# Fitting a nanobody to a charged helical face of a DUF1878 protein

An aspartate sits midway along the helical stretch that this nanobody covers on its target, a DUF1878 domain-containing protein from Bacillota. All structures and binding effects described here are computed, not measured.

Target: MEDKELLERLNFIEFRQRLLFENNSYSRLLFDHNITEKQSNRIYDLLDEYRNRIDNGEDVHHGSFEQSIYEIAPHKQGDYHFAEDVAQINHERGSYEEVFEQLYGDMPKFQNYMSNHKKD

Starting nanobody: QVQLQESGGGLVQPGGSLRLSCAASGFTFEDYTMYWVRQAPEKGLEWVSTINYNGKRIYYKDSVKGRFTVSRDNAKNTLYLQMNSLKPEDAAQYYCATVEYIRGKRYEYRGQGTQVTVSS

Structure prediction before any mutation:
Amino acid sequence: MEDKELLERLNFIEFRQRLLFENNSYSRLLFDHNITEKQSNRIYDLLDEYRNRIDNGEDVHHGSFEQSIYEIAPHKQGDYHFAEDVAQINHERGSYEEVFEQLYGDMPKFQNYMSNHKKD
Amino acid sequence: QVQLQESGGGLVQPGGSLRLSCAASGFTFEDYTMYWVRQAPEKGLEWVSTINYNGKRIYYKDSVKGRFTVSRDNAKNTLYLQMNSLKPEDAAQYYCATVEYIRGKRYEYRGQGTQVTVSS
């Protein structure tokens, strides 16, 4: 096993230990789906990108968001529930709230959630 | 230590062009999303453009779309902004920026900036 591969495995194990220690809904999502720290950072970058586009008045669409999630985490290709959970769990914890709202907030399947979690 | 150094600003006439550069060091440039932001006198910081770590996702503020082109050369650790058809409202201090996530905490980095002046 090459030194680079060993170092990457050690970094992954260390990151998963941090996720277990954090023990919140989002850290559990990342842990359960085997997301690496590099992938996690890129997901945060994606959320920032969508925040900036929304702030600039752009229309955003969940299909493109989901494809970007798959690009970041190829082992989740086609897992649209994972992409939805990334946005929704961040919304639940008060992070990137407008991203979930603009991408998914009008979808029928999320209307019960929206009525229970949207701030007046 | 994240270090960012902008260059290429100057005085141009309306309709003119400038190419800004940002030399990056102290981090693995190819892993980070990069931003251009600007600040005019007595105004807040304004987002201009985003380019993700591999250059596949690029976004612009509406007022600069079609006039500005962001690019990156990961082999040279350099970010660029080609500015064409410059207008008086584009006059500002321009900064390149990036974001790092350490244990879920967001850290922003910006250089000292480079001044763009569009003559009256």

That aspartate is target D45, with basic K38 and R42 on one side and acidic D48 and E49 on the other. Numbering runs sequentially along each chain, without an antibody scheme. Each candidate makes substitutions in the baseline, the best nanobody so far.

## 1. D31->F + Y59->T

In CDR1, D31 forms salt bridges with target K38 and R42, while Y59 in CDR2 rests against target E49 and R53. Predicted affinity after these substitutions is greatly reduced, and no reliable complex emerges. Phenylalanine cannot replace the salt bridges, a plausible cause, though T59 may share the blame.

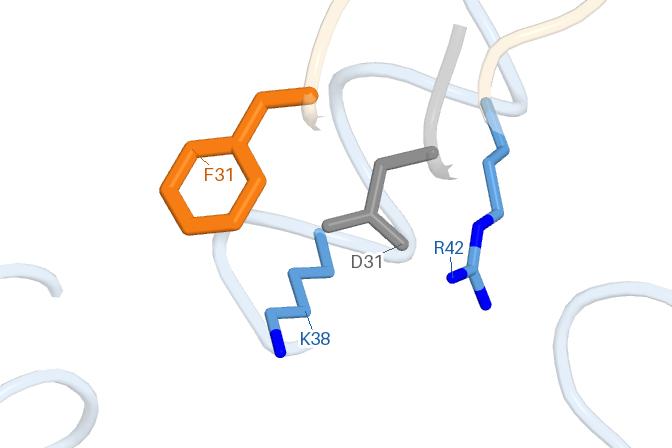
D31->F beside target K38 and R42, with the old side chain gray, the new one orange and target residues blue. Dashes in these pictures mark polar contacts in a single prediction; a bond that most other predictions lack is treated as absent in the text.

## 2. Y53->R

Y53 in CDR2 lies against target R42. Modelled binding deteriorates sharply versus the baseline, leaving the nanobody without a convincing placement. Putting one arginine beside another probably turns a useful contact into repulsion.

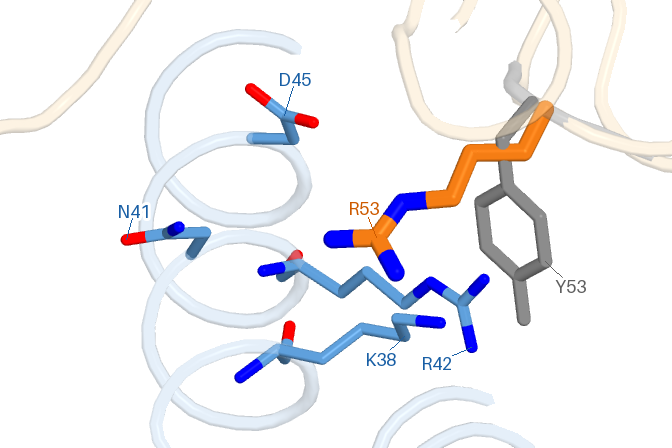
Y53->R laid onto the baseline pose, near target K38, N41, R42 and D45.

## 3. T33->D

T33 in CDR1 touches target D45 and hydrogen-bonds to it. Computed affinity goes far down, and the binding geometry becomes uncertain. The likely trouble is that a hydroxyl donor gives way to a carboxylate facing another carboxylate.

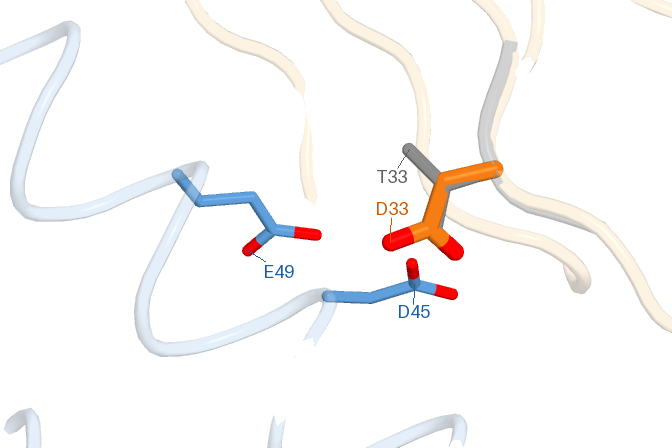
T33->D superimposed on the baseline pose, with target D45 and E49.

## 4. Y101->R

Y101 in CDR3 leans on target Y44 and hydrogen-bonds to target D48. This substitution is predicted to favor binding, and it enters the baseline. R101 lies along target N41 and Y44 and forms salt bridges with both D45 and D48. Arginine seems to suit this spot because its long stem preserves the packing while its charged tip pairs with two acids a helical turn apart.

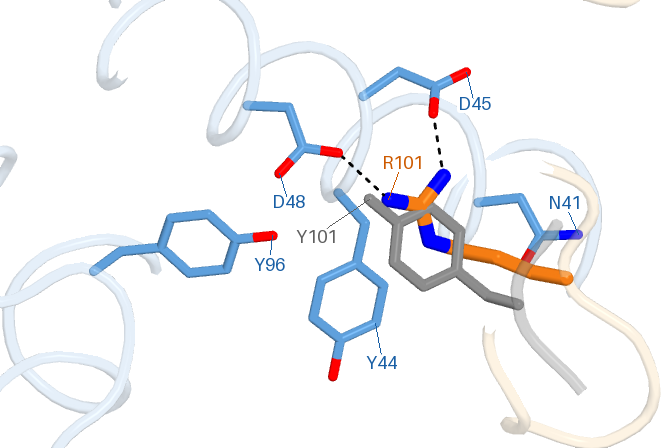
Y101->R among target N41, Y44, D45, D48 and Y96.

## 5. R57->K + R101->Y

R57 in CDR2 bridges target E49 and E71 and touches L46 and S68; R101 pairs with target D45 and D48. If both are replaced, the nanobody is expected to bind far worse. K57 keeps the bridge to target E49 and hydrogen-bonds to S68, but loses E71. Y101 trades its salt bridges for a hydrogen bond to target D48. Undoing the previous gain probably explains part of the drop, and lysine's share cannot be separated.

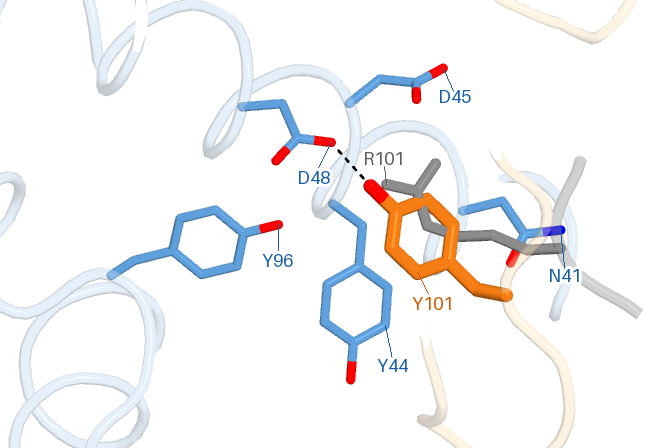
R101->Y among target N41, Y44, D45, D48 and Y96.

## 6. Y53->E + R101->V

Y53 contacts target R42, and R101 spans target N41, Y44, D45 and D48. Predicted affinity after this pair is much reduced, with no dependable pose. Valine is too short and apolar to engage the aspartates, and any attraction between the new glutamate and target R42 apparently fails to compensate.

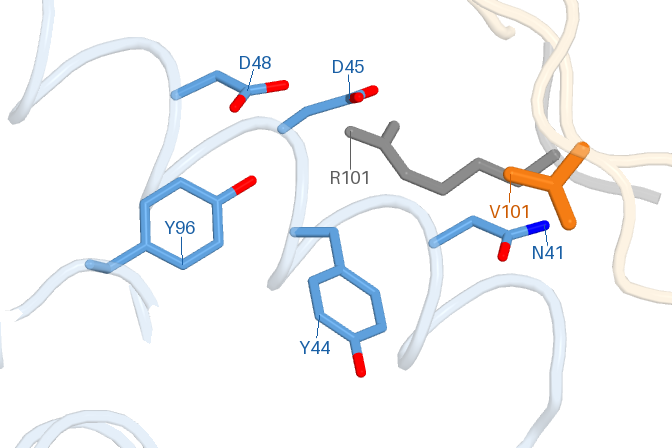
R101->V laid onto the baseline pose, with target N41, Y44, D45, D48 and Y96.

## 7. I58->K + Y59->A

In CDR2, I58 has no lasting target contact, while Y59 covers target E49 and R53. Modelled binding improves over the baseline, and both substitutions carry forward. K58 also makes no lasting contact, A59 touches only target R53, and binder R57 slips off target L46. These contacts do not explain the gain, and neither substitution can be credited alone.

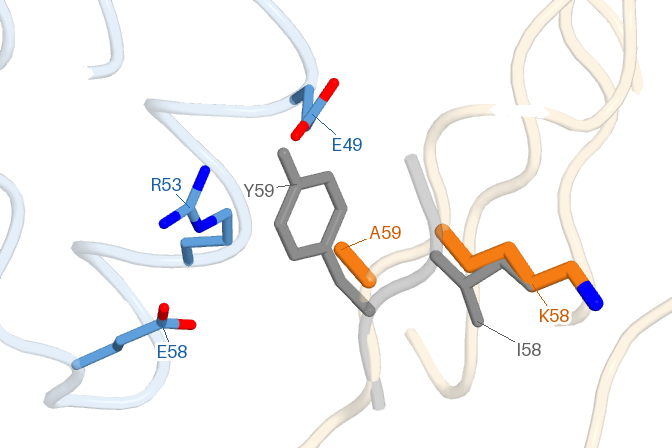
I58->K + Y59->A near target E49, R53 and E58.

## 8. R57->S + A59->L

R57 pairs with target E49 and E71, and A59 touches target R53. Computed affinity falls steeply. S57 hydrogen-bonds to target E49 and R53, and L59 rests on the same pair. Despite several new contacts elsewhere, binder T33 loses its hydrogen bond to target D45. Removing arginine's charge is a likely cause, although leucine's bulk may contribute.

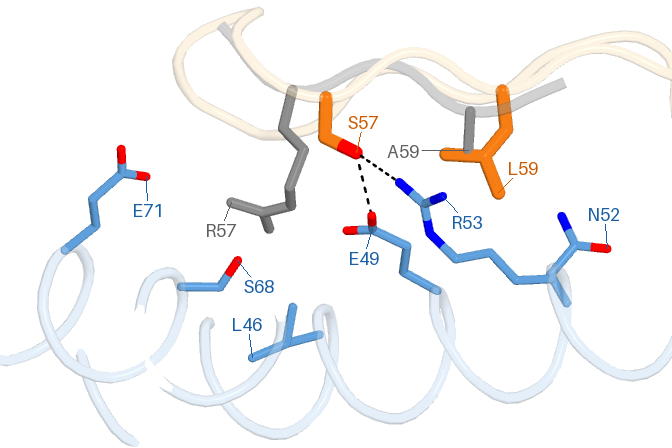
R57->S + A59->L with target L46, E49, N52, R53, S68 and E71.

## 9. R57->Y

Here R57, the partner of target E49 and E71, changes alone. The substitution is predicted to disfavor binding strongly, and no trustworthy arrangement is found. This isolates position 57 and suggests that a large neutral side chain cannot stand in for a cation between two glutamates.

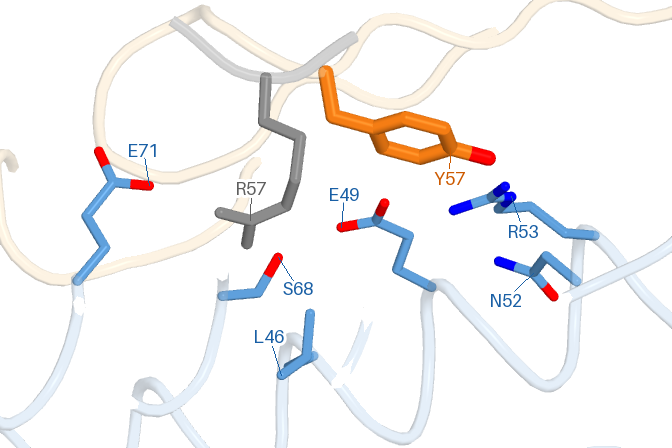
R57->Y with target L46, E49, N52, R53, S68 and E71.

## 10. Y53->I + R103->L

Y53 sits against target R42, while R103 in CDR3 touches the like-charged target R18. With both substitutions, the nanobody is expected to bind about equally well, so the baseline stays. I53 keeps the contact with target R42, and L103 only grazes R18. Position 53 may accept nonaromatic packing, unless the two effects offset each other.

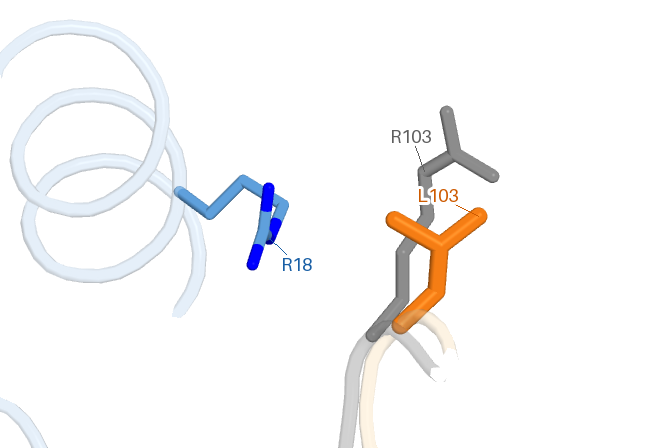
R103->L beside target R18.

## 11. R103->H

This candidate changes only R103, next to target R18. Predicted affinity is essentially unchanged, and the baseline keeps arginine. H103 still touches target R18. Since histidine is mostly neutral, the original closeness of positive charges seems to carry little net cost.

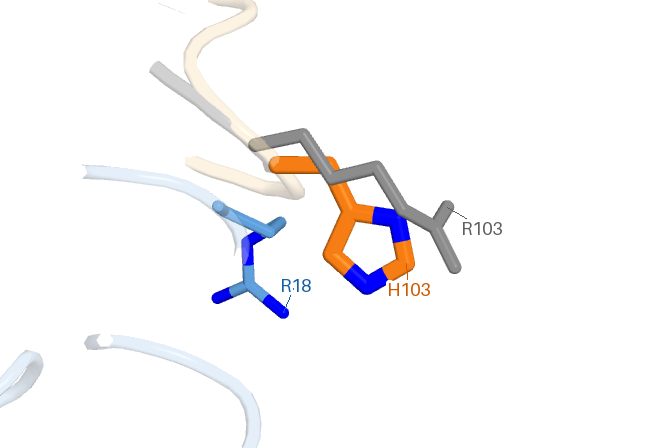
R103->H beside target R18.

## 12. A59->Y + R103->S

A59 contacts target R53, and R103 contacts target R18. Modelled binding deteriorates versus the baseline. Y59 again covers target E49 and R53, while S103 has no persistent partner. Together with candidate 7, this hints that a small residue suits position 59, but neither comparison isolates it.

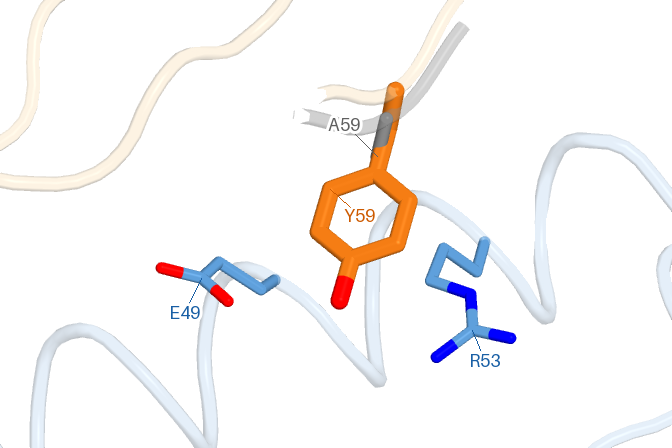
A59->Y with target E49 and R53.

## 13. T50->M + R106->Q

T50 in CDR2 just brushes target N52, and R106 in CDR3 forms a salt bridge with target D48. Computed affinity drops a long way. M50 reaches target E49, Q106 makes no stable contact, and binder R57 loses target E71 while approaching the like-charged target R53. The missing bridge to D48, crowding by methionine, or both could be responsible.

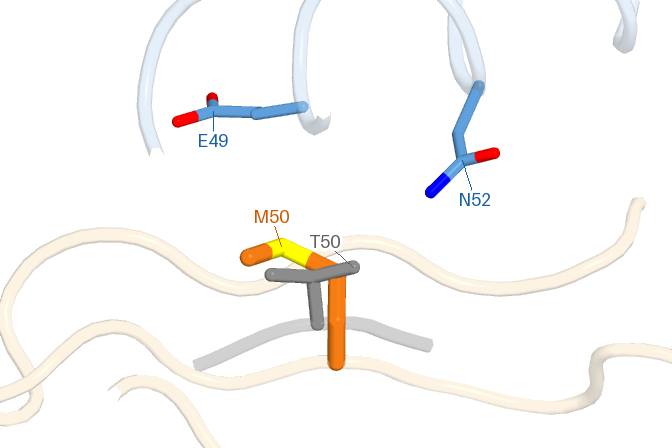
T50->M near target E49 and N52.

## 14. K105->I

K105 in CDR3 has no regular partner on the target. Its replacement has a roughly neutral influence on predicted binding and is not retained. I105 is equally unengaged, which probably explains why exchanging a charge for a hydrophobe matters so little.

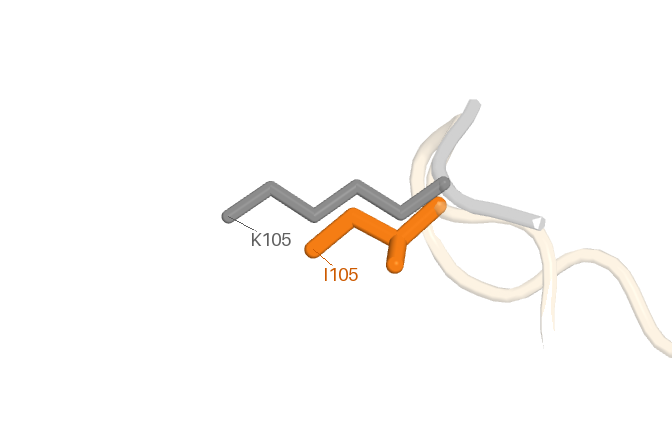
K105->I, with no target residue close enough to draw.

## 15. R57->H

R57 lies against target E49 and pairs with both E49 and E71. If histidine takes its place, the nanobody is expected to bind worse. H57 touches and hydrogen-bonds to target E49 but forms neither salt bridge. That remaining polar contact may be why the penalty is smaller than with tyrosine.

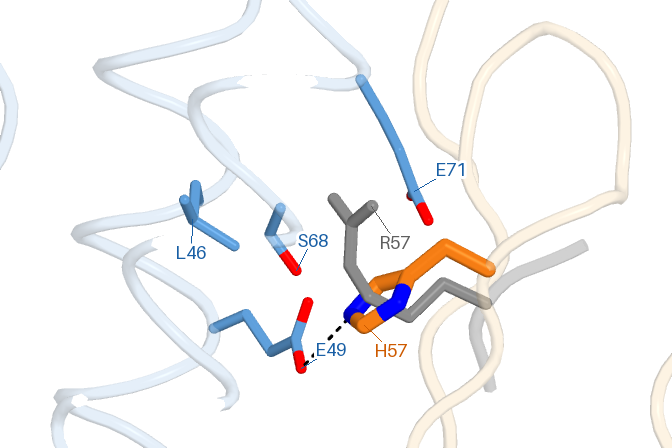
R57->H with target L46, E49, S68 and E71.

## 16. Y35->N + Y53->W

Y35 in CDR1 skims target D45, D48 and N52, while Y53 rests on target R42. Predicted affinity after this pair is improved, and both join the baseline. N35 makes no consistent contact, whereas W53 extends across target R42, E71 and I72. Binder N54 gains a hydrogen bond to target E71, binder T50 meets target E49, and binder R57 exchanges its E71 bridge for a hydrogen bond to target S68. The broader indole plausibly fills this surface better, though removing Y35 may also help the loops settle.

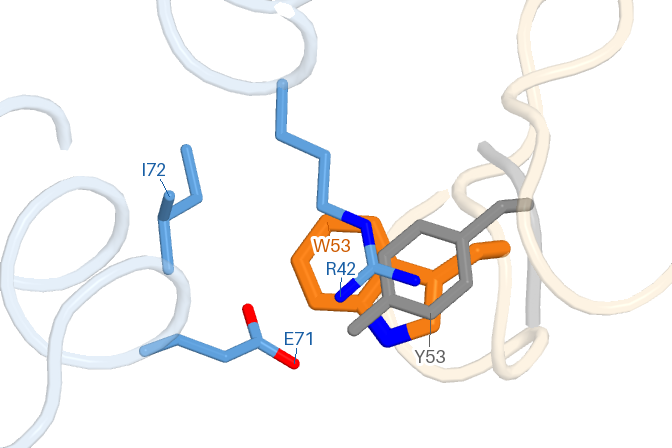
Y53->W against target R42, E71 and I72.

## What this target wants from a binder

Candidate 16 is the best design overall, carrying Y35->N + Y53->W + I58->K + Y59->A + Y101->R. Its predicted binding is far better than the starting nanobody's, and its interface is modelled with confidence.

Final nanobody: QVQLQESGGGLVQPGGSLRLSCAASGFTFEDYTMNWVRQAPEKGLEWVSTINWNGKRKAYKDSVKGRFTVSRDNAKNTLYLQMNSLKPEDAAQYYCATVERIRGKRYEYRGQGTQVTVSS

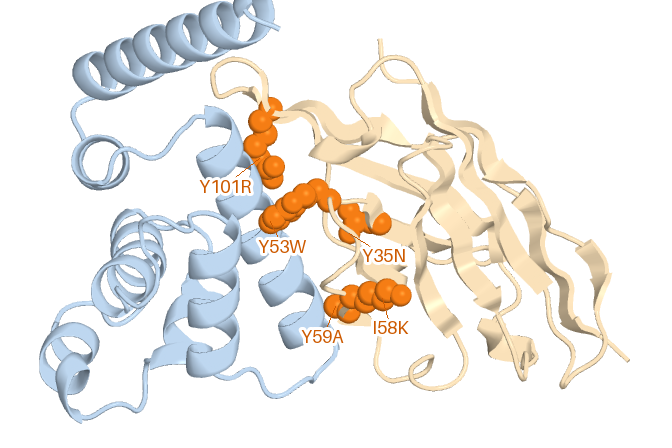
The final complex, with the target pale blue, the binder pale orange and side chains that differ from the start as orange spheres.

The predictions favor long, positive side chains facing the target's acidic stripe. The clearest cases are binder R101, against target D45 and D48, and binder R57, against target E49. Binder R106 pairs with target D48, and binder D31 with the basic target K38 and R42; both look worth keeping, although each is replaced only alongside another residue.

Binder position 33 appears to want a small hydrogen-bond donor for target D45. Position 53 suits a bulky, uncharged side chain over target R42, and position 59 probably a small one, with tryptophan and alanine each supported by paired substitutions. Positions 103 and 105 seem more permissive.

The predictions argue against an acid at binder position 33, arginine at 53, and giving up the arginines at 57 and 101.